Our target was the molybdenum cofactor guanylyltransferase of a Hyphobacterium species, possibly just one domain of it. The site spanned a strand, the neighbouring loops and parts of the flanking helices.

Here is the target sequence: MTRVADTRPVAGVVLAGGQSRRMGSDKAQLTFDGRRLLDIATDLLHDAGCGAVFISGRDGLPNAIPDSKNRRGPAHAILDCLNALEDRFEGVLFLPVDMPLLRAADLSSLLNAEPGTGCAWAGHPLPVFIPRGLPVPGREHIHSVKSLLAALPIRWLPLESTQSGRFANLNTQADVTAARNLR

We began from this 66-residue minibinder, which met the site with two helices: MRFGVDFENPEDRRQFEYYYRIALDLLEYRLRVDPGMTAAEYRRALRAYEEQAVAEFRHWRRRRRR

The two are predicted to dock like this:
Amino acid sequence: MTRVADTRPVAGVVLAGGQSRRMGSDKAQLTFDGRRLLDIATDLLHDAGCGAVFISGRDGLPNAIPDSKNRRGPAHAILDCLNALEDRFEGVLFLPVDMPLLRAADLSSLLNAEPGTGCAWAGHPLPVFIPRGLPVPGREHIHSVKSLLAALPIRWLPLESTQSGRFANLNTQADVTAARNLR
Amino acid sequence: MRFGVDFENPEDRRQFEYYYRIALDLLEYRLRVDPGMTAAEYRRALRAYEEQAVAEFRHWRRRRRR
């Protein structure tokens, strides 16, 4: 079967910014089974069907999307990435670096939304898929990921009972070690 | 082969060119958000985005039959 290479793929973005880098703890450098959380997230986005994967919040890496100087938190990181990527991709799937327990199906399910509609799991504003061309509100009106998504056409998928633990945010090496025992 | 890409294979060439155009777009975006970027920083960013284009191309190719 011939892949149509000029069809726009979905981009994946690992959200890896925030205060942890400057405060002596860096979640992206935590390891799980000998793999950095950043690498786990990158592979997960590729496995979910993203045609290219980028990183927000790690300026200097080969696949980094630069932060704007007026960036304020993950919602503004999302806006910056949409601005940088929208022309080349059908949409962007955003994954926080600190959710290593998610599976590819938890992400690929978000890519099956109706045209023109983003997709997230009920109760979890991240991970989220945002398709190309949505009328994104101005930065001055957006203060959280939840408020950003409230301004967009988002389908909220019903959370399966077996999924809920996979959305755990892991913040320390101890958290990661404890989570290994649950996998 | 330049970048490790066989440019005589039209599918590979087209796909790598797509990733390379993304790299150039990101470089232009970086200039917009940091207009004071030095020439050394620009060259470093270009090399990094080129490495990314190669990496994404190699990932794409591994998933497909030749």

Every structure and outcome here was computed, with no measured affinity behind it. Each design was built on, and compared with, the best so far, which I'll call the template. Replacements always refer to the binder.

The first design, R30->F/A48->Q/E56->D, was predicted to harm binding. Binder position 30 lost its salt bridge to target D59, and the shorter acid at 56 lost its hydrogen bonds to target H46 and the V53 backbone. A new bond from the glutamine to the target's G60 backbone apparently did not compensate.

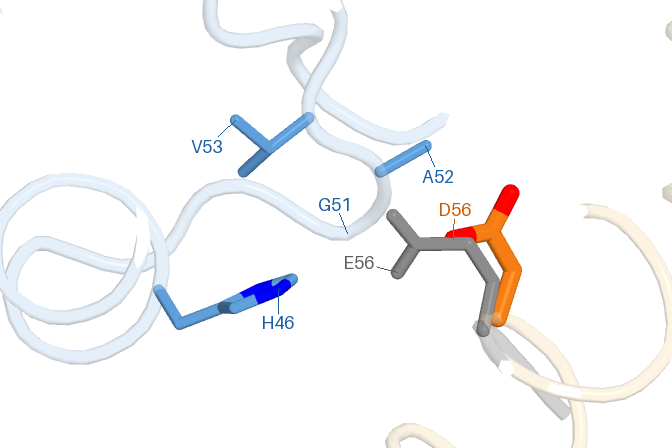
E56->D near target H46, A52 and V53, with the old side chain gray, the new one orange and target residues blue. These views use one predicted model apiece and draw its polar contacts as dashes; the description keeps to bonds found in a majority of the models.

Next came D25->M/Y49->F/R64->Q, a worse binder by prediction. Methionine lay against target L85 and R88 but gave up the salt bridge to R88. Phenylalanine, lacking a hydroxyl, lost the bond to the target's A64 backbone. Either polar loss could have mattered; binder position 64 had no lasting contact before or after.

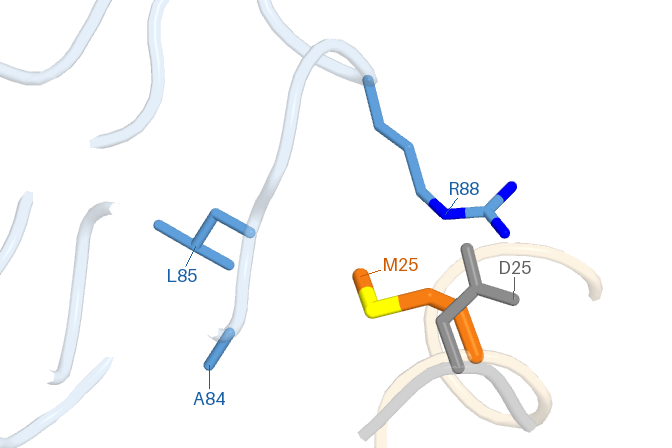
D25->M beside target A84, L85 and R88.

With Y19->N/E56->T/R64->E, the modelled hold became far looser. The template's Y19 had bonded to the target's G51 backbone, and its E56 to target H46 and V53. Shorter side chains may have fallen out of reach, but the variant could not be placed reliably.

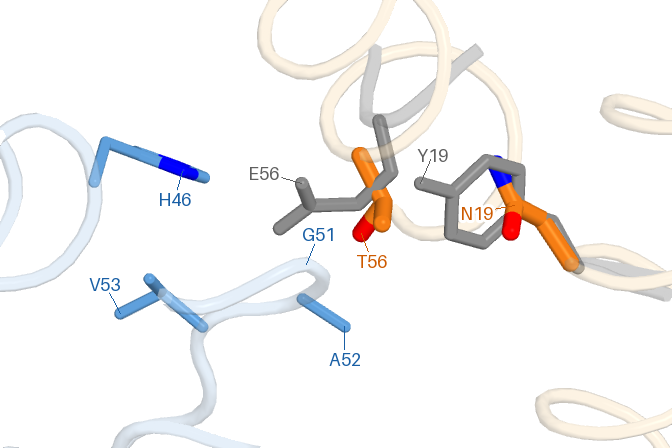
E56->T and Y19->N with target H46, G51 and V53.

The L26->I/E56->W/H59->S variant performed far worse than the template in the prediction. It too had no dependable placement. The original residues had touched target F54, A52, V53 and H46, and a bulky tryptophan plausibly suited the glutamate's polar surroundings poorly.

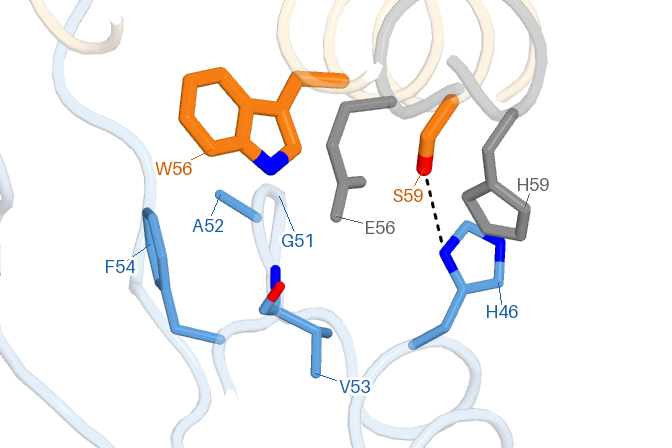
E56->W and H59->S near target H46 and G51 through F54.

Between the template and A48->G/R61->Q, neither was predicted to bind better. Removing alanine's methyl group left only a glancing contact with target P62, and binder position 61 had no steady partner either way. That methyl seemed dispensable.

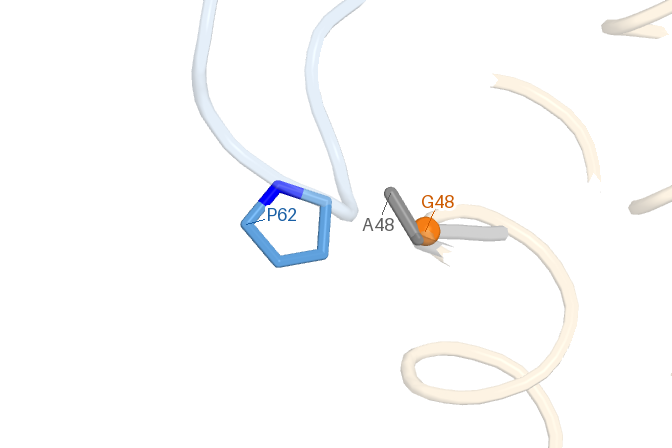
A48->G beside target P62.

Applying R30->E/Y49->R was predicted to be neutral. Charge reversal removed the salt bridge to target D59 while keeping contact with target P66. The new arginine bonded to the target backbone at P62 as well as A64. Either gain and loss cancelled, or the bridge was worth little.

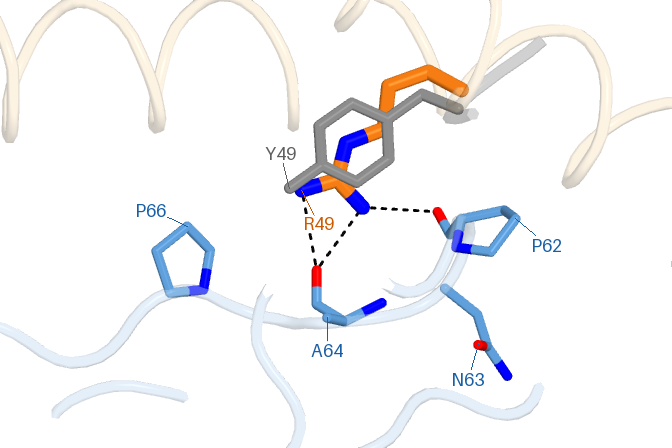
Y49->R along target P62, N63, A64 and P66.

For V33->L/E51->T, the prediction was a better binder. Leucine kept valine's contact with target P66 and extended to S68, while binder position 51 merely stopped grazing target P62. Fuller coverage of the loop was a likely reason, though the replacements were not tested separately. This became the template.

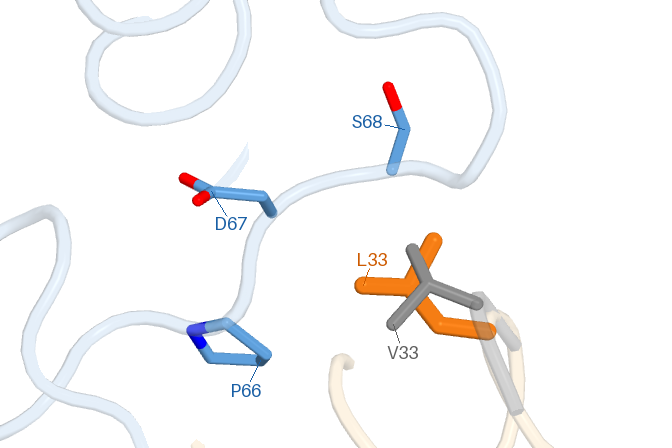
V33->L near target P66, D67 and S68.

The change Y19->G/Y29->L/R30->F greatly loosened the predicted hold. In the template, Y29 had rested on target P66, N83 and A84 and bonded to the D80 backbone, while the other two residues engaged target G51, D59 and P66. With no trustworthy structure for the variant, I can only suspect that too much support went at once.

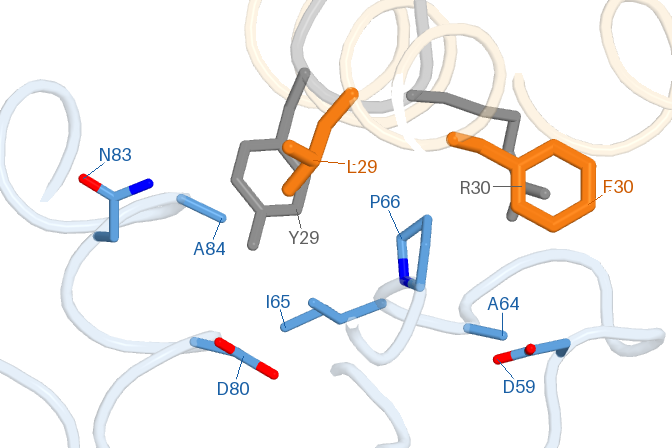
Y29->L and R30->F among target D59, P66, D80, N83 and A84.

Against the target, Y18->H/R21->Y was computed to perform far worse than the template. Histidine still touched target P9 but lost the bond to the R88 backbone. Tyrosine at binder position 21 removed a like-charge pairing with target R88, along with most of the contact there. These small shifts did not readily explain so large a drop.

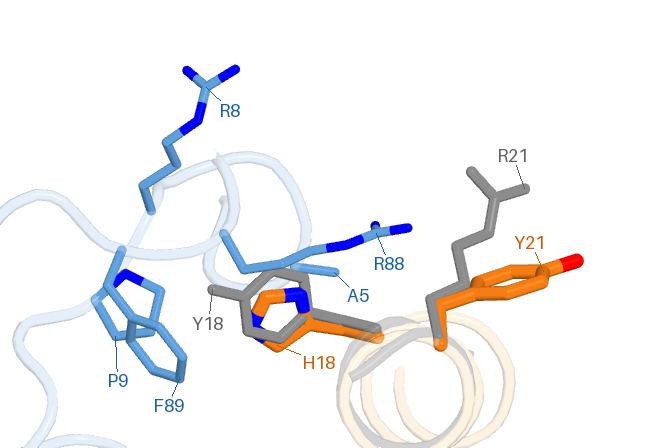
Y18->H and R21->Y near target P9, R88 and F89.

Of the template and R21->Q/D25->T/A48->K, the template was the better predicted binder. Glutamine scarcely reached target R88, and threonine offered it a hydrogen bond in place of a salt bridge. Lysine traded contact with target P62 for a bond to the G60 backbone. A weaker grip on the target's arginine was one plausible cost.

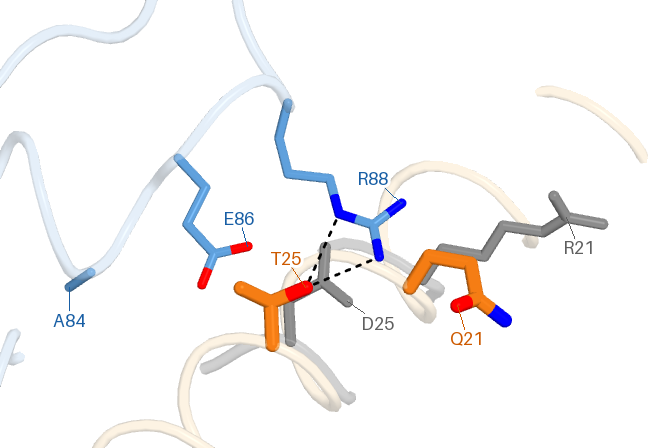
D25->T and R21->Q beside target A84, E86 and R88.

Applied together, Y18->F/Q52->H/H59->R were predicted to benefit binding greatly. Phenylalanine gave up the bond to the target's R88 backbone but settled against F89 as well as P9. Histidine preserved glutamine's bond to the target's V53 backbone and laid its ring against F54, P62 and N63. Arginine added a hydrogen bond to target H46, against which binder E56 now also rested. Nonpolar and polar gains may both have helped, and all three replacements entered the template.

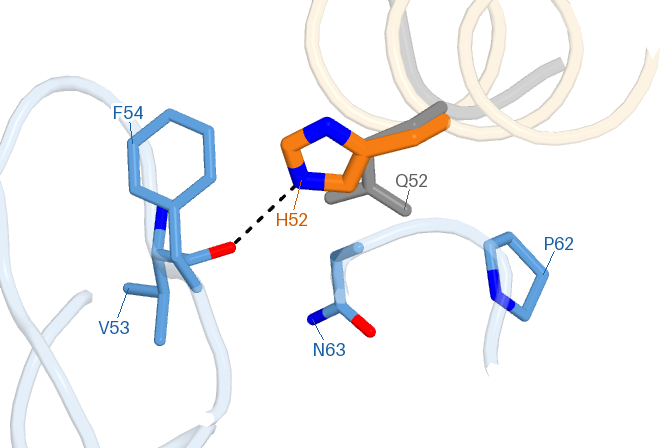
Q52->H among target V53, F54, P62 and N63.

D25->W/H52->Q came out as a far worse predicted binder. Tryptophan spread over target A84, E86 and R88 but could not form the salt bridge. The restored glutamine lacked histidine's contact with target F54 and, this time, the V53 backbone bond. Binder R21 also lost touch with target R88, and binder Y29 lost its bond to target D80, suggesting a wider disturbance.

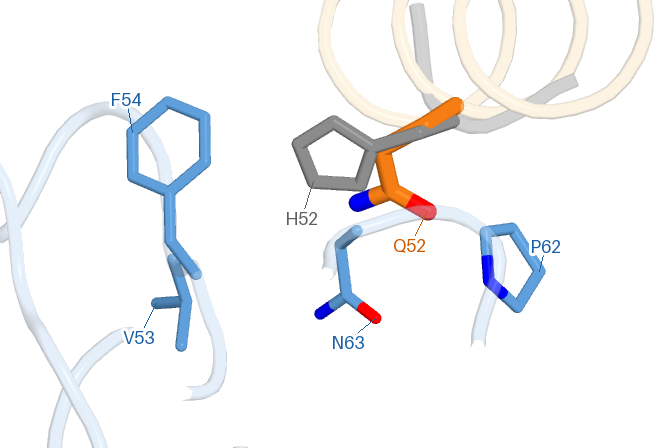
H52->Q among target V53, F54, P62 and N63.

After F18->Y/L26->A, the expected hold was far looser. No reliable arrangement emerged to show what became of the contacts with target P9, F89 and F54. Since earlier templates had accommodated tyrosine at 18, I would suspect the loss of leucine's bulk against target F54, though both replacements may have contributed.

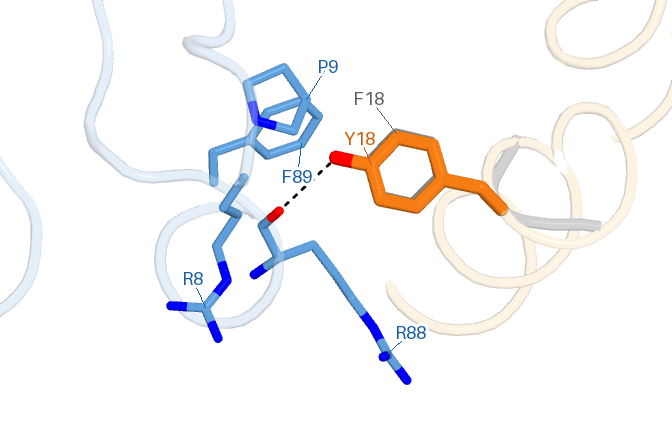
F18->Y near target P9, R88 and F89.

The F18->M/I22->T/L26->I variant fell below the template in predicted binding. Methionine retained target P9 and F89, threonine kept target F54 and F89 but lost R88, and isoleucine reached target I65 and L85 besides F54. Putting a small polar residue against aromatic rings may have outweighed the added contacts.

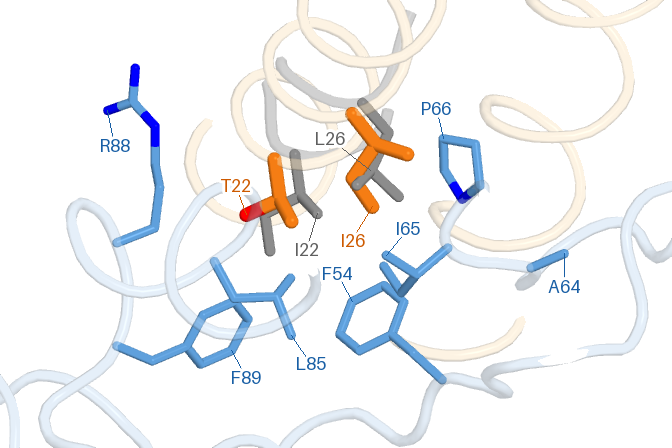
L26->I and I22->T among target F54, I65, L85, R88 and F89.

Comparing the template with D12->E/A48->G, the prediction favored the variant. Binder position 12 had no stable partner in either form, and position 48 only brushed target P62 before and after, so the contacts did not explain the gain. Both replacements were carried forward.

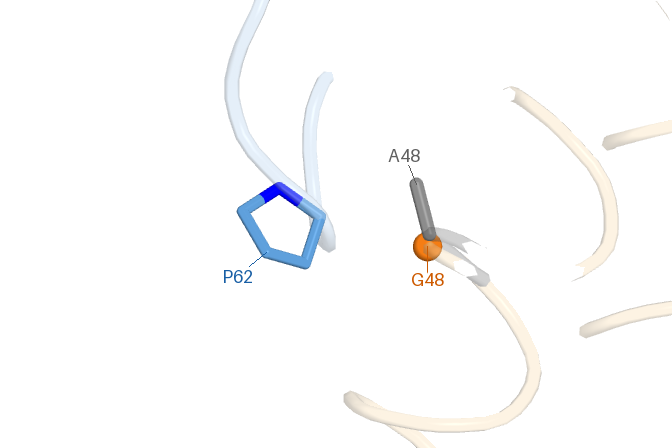
A48->G next to target P62.

On this template, Y19->S/R59->Y was predicted to be very detrimental. Serine lost the bond to the target's G51 backbone. Tyrosine still leaned on target H46, but without arginine's hydrogen bond to it or the salt bridge that arginine had by now formed with target D47. Reach and charge both seemed relevant.

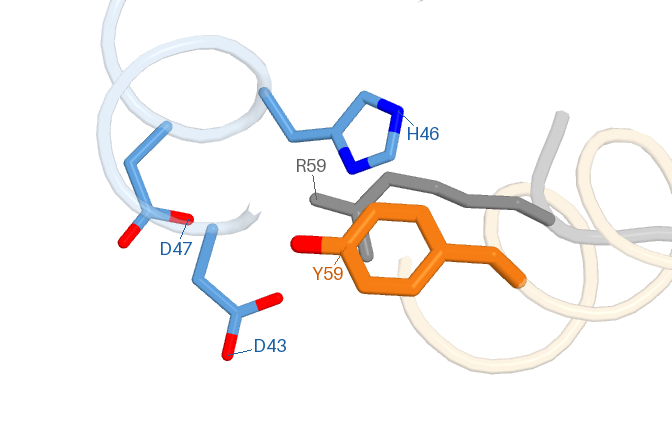
R59->Y near target D43, H46 and D47.

The computed verdict on D25->E/G48->T was a far worse binder. Glutamate kept the salt bridge to target R88 and threonine pressed against target P62, yet binder Y49 lost its bond to the target's A64 backbone. Extra bulk may have shifted the fit, though the contacts only partly explained the size of the drop.

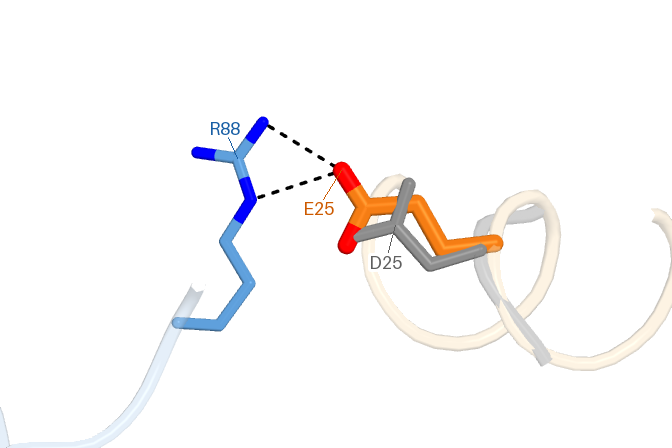
D25->E beside target R88.

With G48->K/R59->N, the modelled hold loosened. Lysine gained contact with target P62, but the short, neutral asparagine hardly reached target H46 and lost the bridge to D47. Binder E56 also stopped resting against target H46. Losses around that histidine probably outweighed the gain.

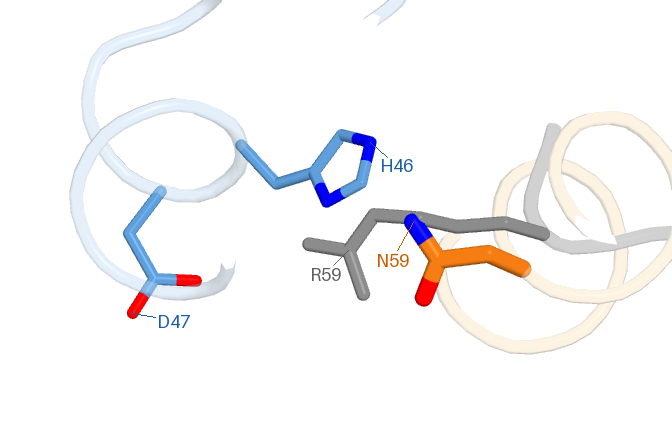
R59->N beside target H46 and D47.

The best design overall therefore carried D12->E/Y18->F/V33->L/A48->G/E51->T/Q52->H/H59->R. It was predicted to bind far better than the start, with a confidently modelled interface.

Here is its sequence: MRFGVDFENPEERRQFEFYYRIALDLLEYRLRLDPGMTAAEYRRALRGYETHAVAEFRRWRRRRRR

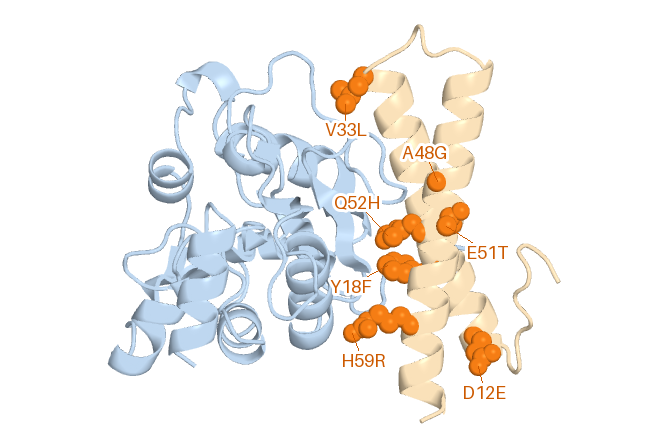
The whole final complex, with the target pale blue, the binder pale orange and side chains that differ from the start as orange spheres.

So what did this target want? Replacements always came in groups, so the preferences at single positions are inferences. On the binder's first helix, the predictions favored hydrophobic F18, I22 and L26 over target P9, F89 and F54, with Y29 and L33 covering the region around target P66. They also favored a tyrosine at 19 reaching the target's G51 backbone and an aspartate at 25 facing target R88.

On the second helix, they favored Y49 and H52 bonding to the target backbone, with the histidine's ring against target F54. Binder E56 and R59 supplied long, charged side chains around target H46, the arginine also pairing with target D47, and position 48 did best kept small. The predictions argued against shortening those polar anchors, shrinking the hydrophobic residues, or swapping the aspartate for something larger, even when it touched more of the target.